Researcher: The target is a response regulator receiver protein from Syntrophobacter fumaroxidans, possibly just one domain of it, and the binder is a nanobody.

Target sequence: MRSFGGLRAGFQGVVMALVLVLDDERDACQLMARIISSFGHEVKAFTDSEEALKWVTRVEPDLALLDVGLRGSYGIDVVDRFLRIRPKLKAILITGYPSMATAGEAFHSGTLDLLVKPVELDELEARVRLALGLIK

Starting nanobody: QVQLQESGGGLVQAGGSLRLSCAASGYTSSNNYMGWYRQAPGKEREFVAAIIGNRPIDYADSVKGRFTISRDNAKNTVYLQMNSLKPEDTAVYYCAAVPFLYSGEFYWGQGTQVTVSS

Predicted structure:
Amino acid sequence: MRSFGGLRAGFQGVVMALVLVLDDERDACQLMARIISSFGHEVKAFTDSEEALKWVTRVEPDLALLDVGLRGSYGIDVVDRFLRIRPKLKAILITGYPSMATAGEAFHSGTLDLLVKPVELDELEARVRLALGLIK
Amino acid sequence: QVQLQESGGGLVQAGGSLRLSCAASGYTSSNNYMGWYRQAPGKEREFVAAIIGNRPIDYADSVKGRFTISRDNAKNTVYLQMNSLKPEDTAVYYCAAVPFLYSGEFYWGQGTQVTVSS
Repeated sequence: MRSFGGLRAGFQGVVMALVLVLDDERDACQLMARIISSFGHEVKAFTDSEEALKWVTRVEPDLALLDVGLRGSYGIDVVDRFLRIRPKLKAILITGYPSMATAGEAFHSGTLDLLVKPVELDELEARVRLALGLIK
Repeated sequence: QVQLQESGGGLVQAGGSLRLSCAASGYTSSNNYMGWYRQAPGKEREFVAAIIGNRPIDYADSVKGRFTISRDNAKNTVYLQMNSLKPEDTAVYYCAAVPFLYSGEFYWGQGTQVTVSS
């Protein structure tokens, strides 16, 4: 449901959210940050999981995008650590190892979504919008 | 196999213009990320401009208003129009492609030298 008066603050006309991006590959991390920014959101990007974890103790993002190019089981461990700090944090885990998907409570509660590499741009945008509650 | 071939580099006086080209082969897609990066001697490679499909999505602050990225899908070629060049723009310019977003692989060209003399 959209009307002219339904435009949100910001130049993009969409809800501006704060999205954490974590990817230990600098070029890939910056790529993702540019893409998420092009969707109209603010991005805080990290290549080091410890720095990202420290940051979330002080700031609660609306969404975390975690790239499991950090290696499969390592990516799941990082998700667990984020959720210990912020139990209700919404997260998308991007992985080339789909068989490592967690069947735990985070996944059941809808706090963790899984995107399997390779990821199409329109799929990424749709999943980000879904996680942020912008679509059903 | 994705391969990227840059061309159009050279020596130019400050204030001049160059147009870089990046022809992609072994892969065709209108919806993937392509971009330009540059590396000056002794510095890390830095982002210059990016395009998805035919839509430019970002420029480095240092080049906004002077550089324009564009794409010719018929030739599977991405361009960087560089105007009002400055000595600080001297670098090797690399084309990059990510055929599938977050496929885990950037494909890089060999680079083309741009030298801007004062």

Where do they meet?

Modeller: The target's site includes a helical stretch from Arg26 to Phe39, a loop from Lys117 to Glu120, and the helical residues Leu121, Leu124 and Glu125. Numbering is sequential along each chain, without an antibody scheme. All structures and effects on binding here are computed predictions, not measurements.

Researcher: What does the swap L101F in CDR3 do?

Modeller: It gives a predicted gain and becomes the running best. Binder Leu101 lies against target Ile35 and Leu121, with a backbone hydrogen bond to Val119. Phe101 rests on target Pro118 instead. These contacts don't explain the gain.

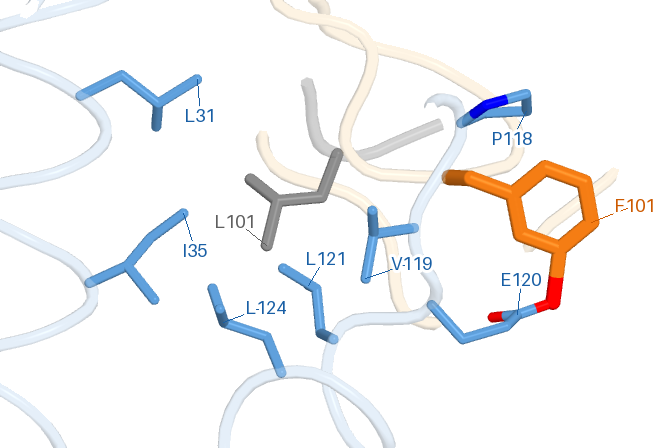
L101F near target Ile35, Pro118 and Leu121, with the old side chain gray, the new one orange and target residues blue. Only one of the repeated predictions is pictured each time, with dashes for its possible hydrogen bonds; the text goes by what most predictions agree on, which may be fewer bonds.

Researcher: And Y33F+D58Y+F101Y+Y102M on top of that?

Modeller: Predicted binding is greatly reduced, and the candidate cannot be placed reliably. Binder Asp58 gives up the charge that pairs with target Arg34, which may contribute, but four swaps change together.

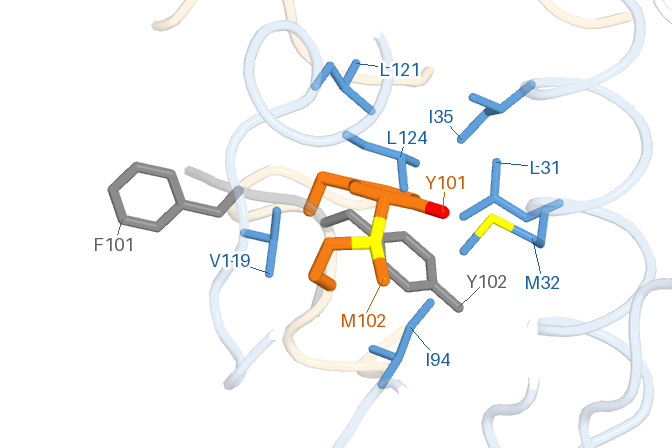
F101Y+Y102M with target Met32, Ile35, Val119 and Leu121.

Researcher: What about Y33V alone?

Modeller: That is a large predicted loss. Binder Tyr33 in CDR1 leans on target Leu31, and with valine no dependable pose emerges. This version of the nanobody may need the ring's reach.

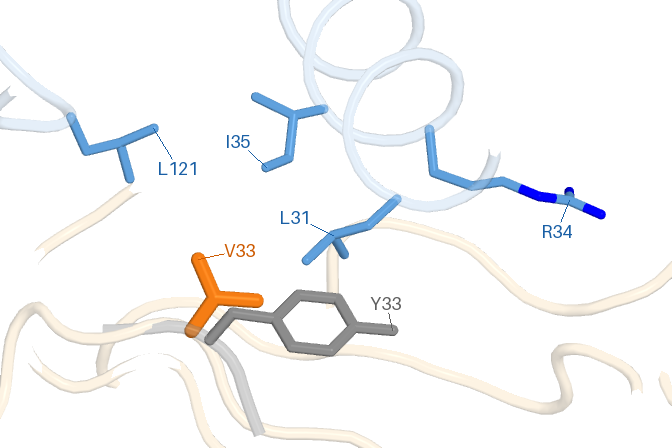
Y33V beside target Leu31, Arg34 and Ile35.

Researcher: And Y102L?

Modeller: The calculation strongly disfavors it, leaving the pose uncertain. In the running best, binder Tyr102 only grazes target Pro118, so its contacts offer little explanation.

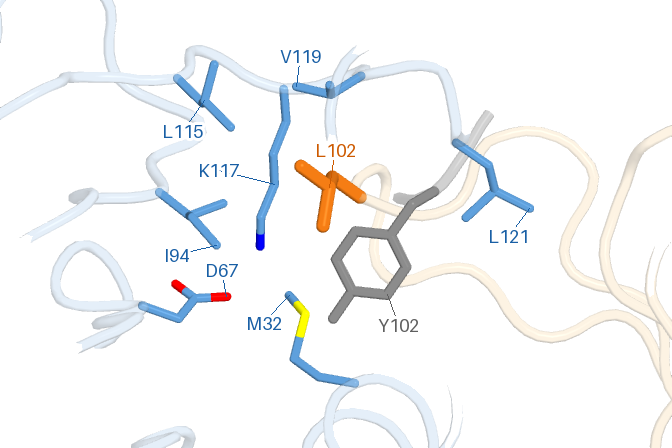
Y102L with target Met32, Ile94 and Val119.

Researcher: How does Y59P+P99L+F100G+Y102L fare?

Modeller: The modelled interaction gets stronger, and all four swaps carry forward. The pose shifts: binder Leu102 meets the hydrophobic target residues Met32 and Val119, and Pro59 makes a backbone hydrogen bond to target Arg34, where Tyr59 has no lasting contact. Binder Gly100 brushes the target loop, while Leu99 finds no steady partner. Framework Tyr37 and Glu44 also reach target Asp27 and Arg26, respectively. Since Y102L alone is disfavored, its effect apparently depends on the accompanying swaps.

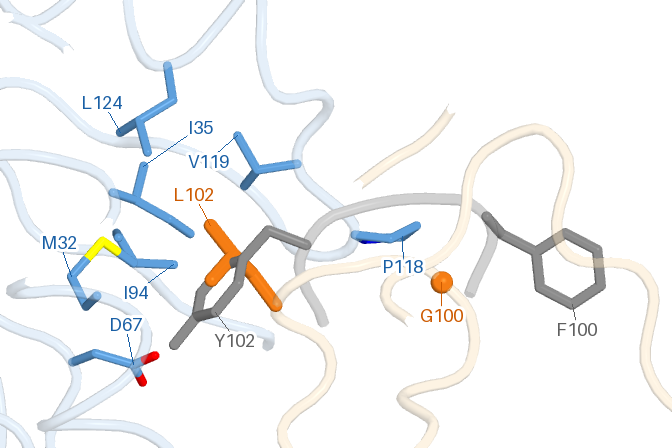
Y102L+F100G near target Met32, Pro118 and Val119.

Researcher: What happens with R55D+S103I?

Modeller: It is predicted to weaken binding sharply, with no trustworthy pose. Binder Arg55 lies on target Leu121 and forms a salt bridge with Glu125, which aspartate would plausibly repel. Binder Ser103 only skims target Lys117, though its swap could also matter.

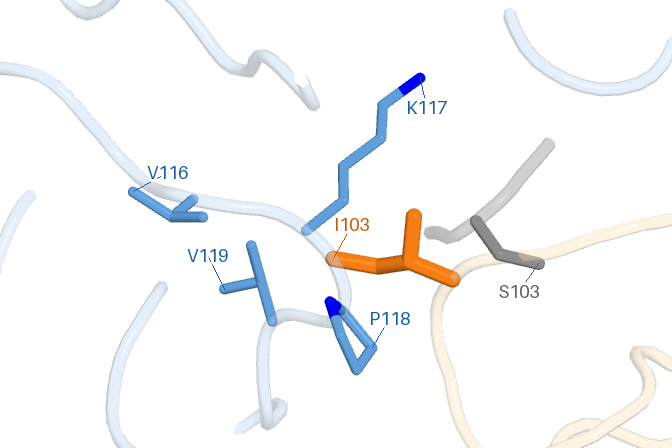
S103I, laid onto the earlier design's pose, near target Lys117 and Pro118.

Researcher: And Y33V+P56I?

Modeller: A large predicted gain makes this the running best. Binder Val33 keeps the contact with target Leu31. Ile56 lightly touches target Ser38, where Pro56 has no steady contact, and binder Asp58 gains a backbone hydrogen bond to that serine. Removing proline may let CDR2 settle closer. Valine's earlier loss comes in a different background, so neither swap can take sole credit.

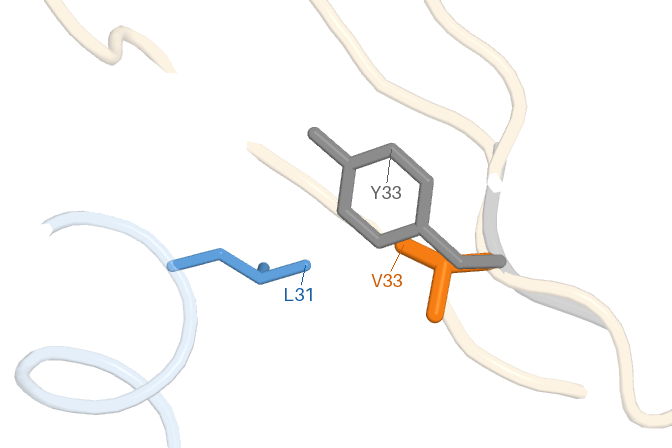
Y33V beside target Leu31.

Researcher: What of I57T+D58S+P59L+S103L?

Modeller: Predicted binding falls steeply, and the placement becomes unreliable. In the running best, binder Ile57 covers target Arg34 and Ile35, Asp58 hydrogen-bonds to target Ser37 and Ser38, and Pro59 bonds to target Arg34. Changing all three probably disturbs CDR2's fit along the helix.

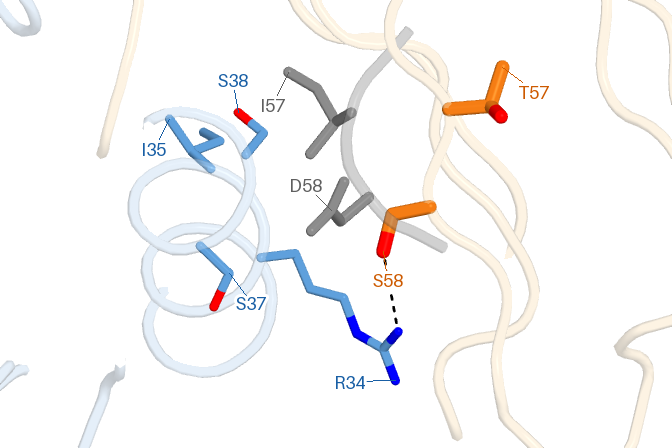
D58S+I57T with target Arg34, Ile35, Ser37 and Ser38.

Researcher: And R55V+I57S+D58L+F106Y?

Modeller: This candidate is also heavily disfavored by the calculation and has no settled pose. It removes the charge facing target Glu125, the hydrophobic side chain on Ile35 and the carboxylate bonding to Ser37 and Ser38. It also alters the ring over target Asp27 and Ala28. Any of these could contribute.

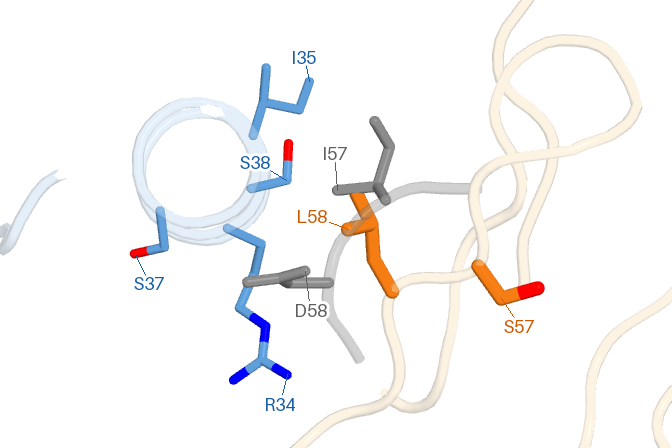
D58L+I57S near target Arg34, Ile35, Ser37 and Ser38.

Researcher: What does A50I do?

Modeller: The modelled interaction gets much weaker. Binder Ala50 hardly reaches target Leu31. Isoleucine does reach it, but binder Phe47 loses that same leucine, Ile57 loses target Ile35, and Asp58 loses its bond to target Ser37. The extra bulk seems to displace its neighbors.

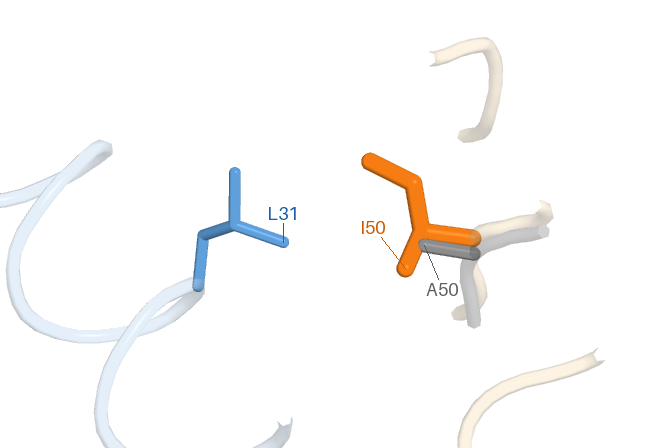
A50I beside target Leu31.

Researcher: How about N31H+I52W+F101M+F106N?

Modeller: It brings a large predicted loss. Binder Phe101 now lies along target Val119, Glu120 and Leu121, with a backbone bond to Val119, and Met101 trades these for target Met32. Binder Asn106 keeps little of phenylalanine's contact with target Asp27 and Ala28. Those losses may outweigh Trp52's added contact with target Glu120, while binder His31 finds no steady partner.

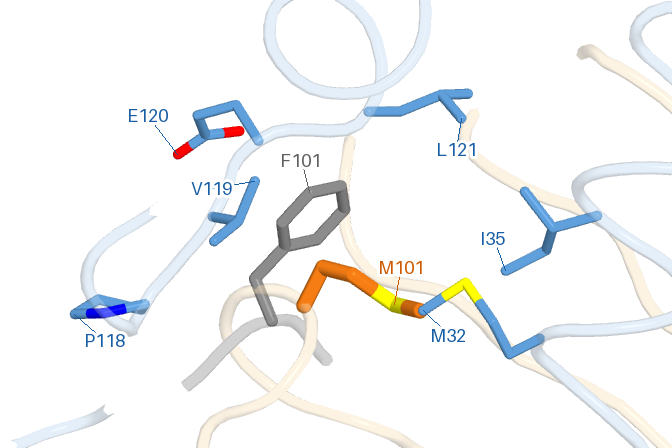
F101M with target Met32, Val119, Glu120 and Leu121.

Researcher: And I56P+G100F+F101G+F106W?

Modeller: Predicted binding is essentially unchanged, so the running best stays. With glycine at 101, binder Leu102 leaves target Met32, reaches Ile35 and takes over the backbone bond to Val119. Binder Trp106 adds target Leu31, while Pro56 loses the light touch on target Ser38. Gains and losses may cancel.

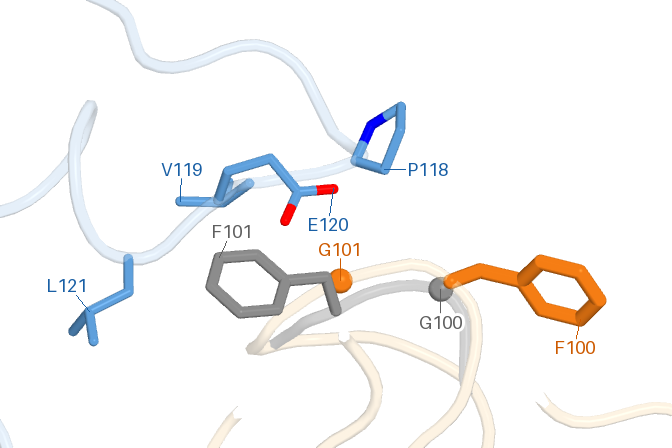
F101G+G100F beside target Pro118, Val119, Glu120 and Leu121.

Researcher: What about V98M?

Modeller: The prediction stays about level, and the swap is not kept. Binder Val98 only grazes target Leu31, and methionine makes no lasting contact. New contacts elsewhere, including binder Leu102 with target Ile94, bring no evident benefit.

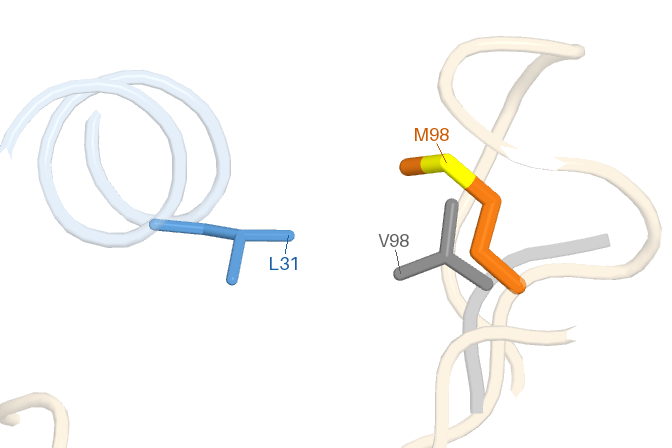
V98M near target Leu31.

Researcher: And L102Y+F106W?

Modeller: The calculation has no real preference, so neither is carried forward. Binder Tyr102 keeps target Met32, adds Ile94 and hydrogen-bonds to Asp67, while Trp106 adds target Leu31. Perhaps offsetting this, binder Phe101 loses its backbone bond to target Val119, and Arg55 loses target Leu121.

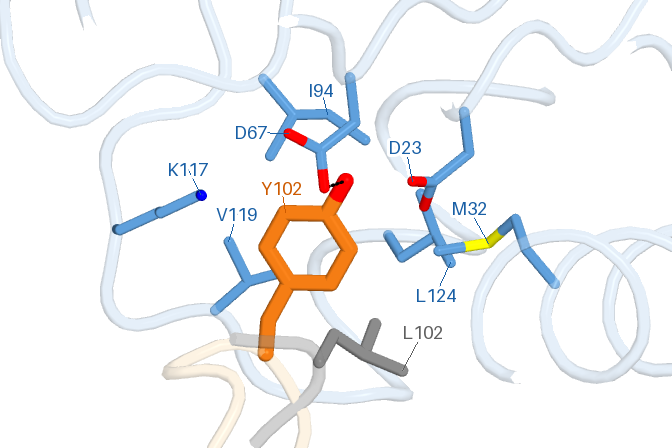
L102Y with target Met32, Asp67 and Ile94.

Researcher: What does F101G do by itself?

Modeller: It is predicted to strengthen binding and becomes the running best. Binder Gly101 gives up most of phenylalanine's contact with the target loop. Leu102 then leaves target Met32, gains Ile35 and Glu120, and takes the backbone bond to Val119. Removing the ring probably makes room for leucine on this largely hydrophobic patch. The companion swaps in the earlier F101G candidate apparently mask the benefit.

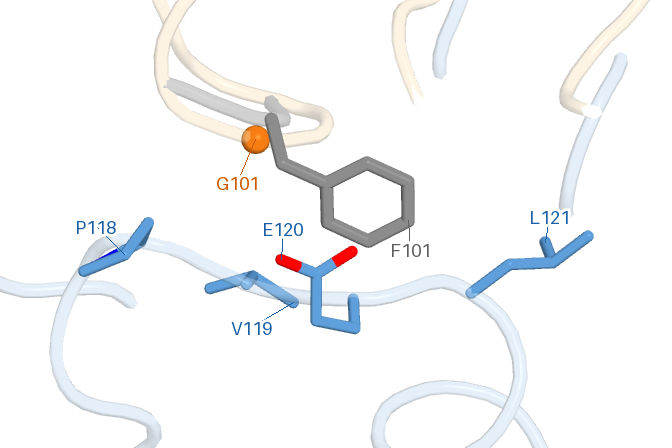
F101G near target Pro118, Val119, Glu120 and Leu121.

Researcher: And L102D?

Modeller: Predicted binding is greatly reduced. Binder Leu102 nestles among target Ile35, Val119, Glu120, Leu121 and Leu124, whereas aspartate holds none of them. Binder Phe47 and Phe106 also lose target Leu31. A short, charged side chain is probably costly to bury there, especially beside a glutamate.

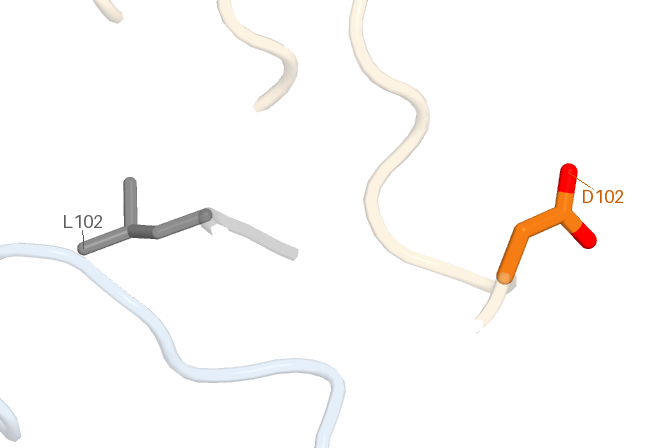
L102D, with the old binder laid onto the new pose and no target residue close enough to draw.

Researcher: Which design is best overall?

Modeller: The one produced by the single F101G swap, with a large predicted gain over the start. It carries Y33V+P56I+Y59P+P99L+F100G+L101G+Y102L, and its interface is modelled with confidence.

Final sequence: QVQLQESGGGLVQAGGSLRLSCAASGYTSSNNVMGWYRQAPGKEREFVAAIIGNRIIDPADSVKGRFTISRDNAKNTVYLQMNSLKPEDTAVYYCAAVLGGLSGEFYWGQGTQVTVSS

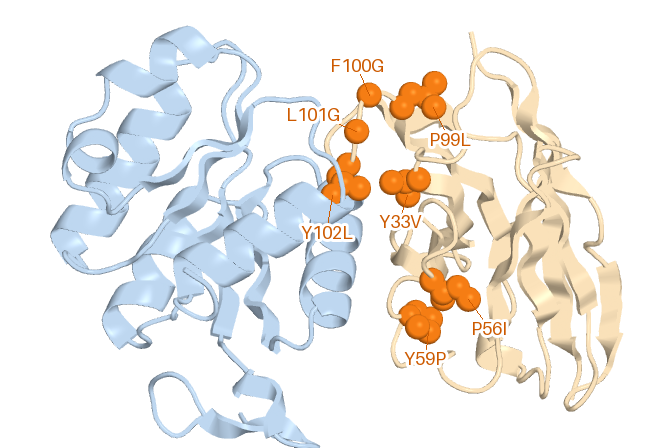
The whole final complex, with the target pale blue, the binder pale orange and side chains that differ from the start as orange spheres.

Researcher: So what does this target want from a binder?

Modeller: The predictions favor a leucine at binder position 102, set among target Ile35, Val119, Leu121 and Leu124 with a backbone bond to Val119, and a glycine at 101 beside it.

In CDR2 they favor keeping hydrophobic Ile52 and Ile57 against target Ile35, positive Arg55 facing target Glu125, and Asp58 bonding to target Ser37 and Ser38. Target Arg34 takes a backbone bond from binder Pro59 and a salt bridge from Asp61.

Binder Val33, Phe47 and Phe106 give target Leu31 a nonpolar cover. The framework also supplies complementary charges, with Glu44 facing target Arg26 and Arg45 facing target Asp27.

The predictions argue against aspartate at binder position 102, added bulk at 50, and replacing several of CDR2's contact residues at once. Extra contacts alone do not ensure a predicted gain, and a swap disfavored in one background can belong to a favored design in another.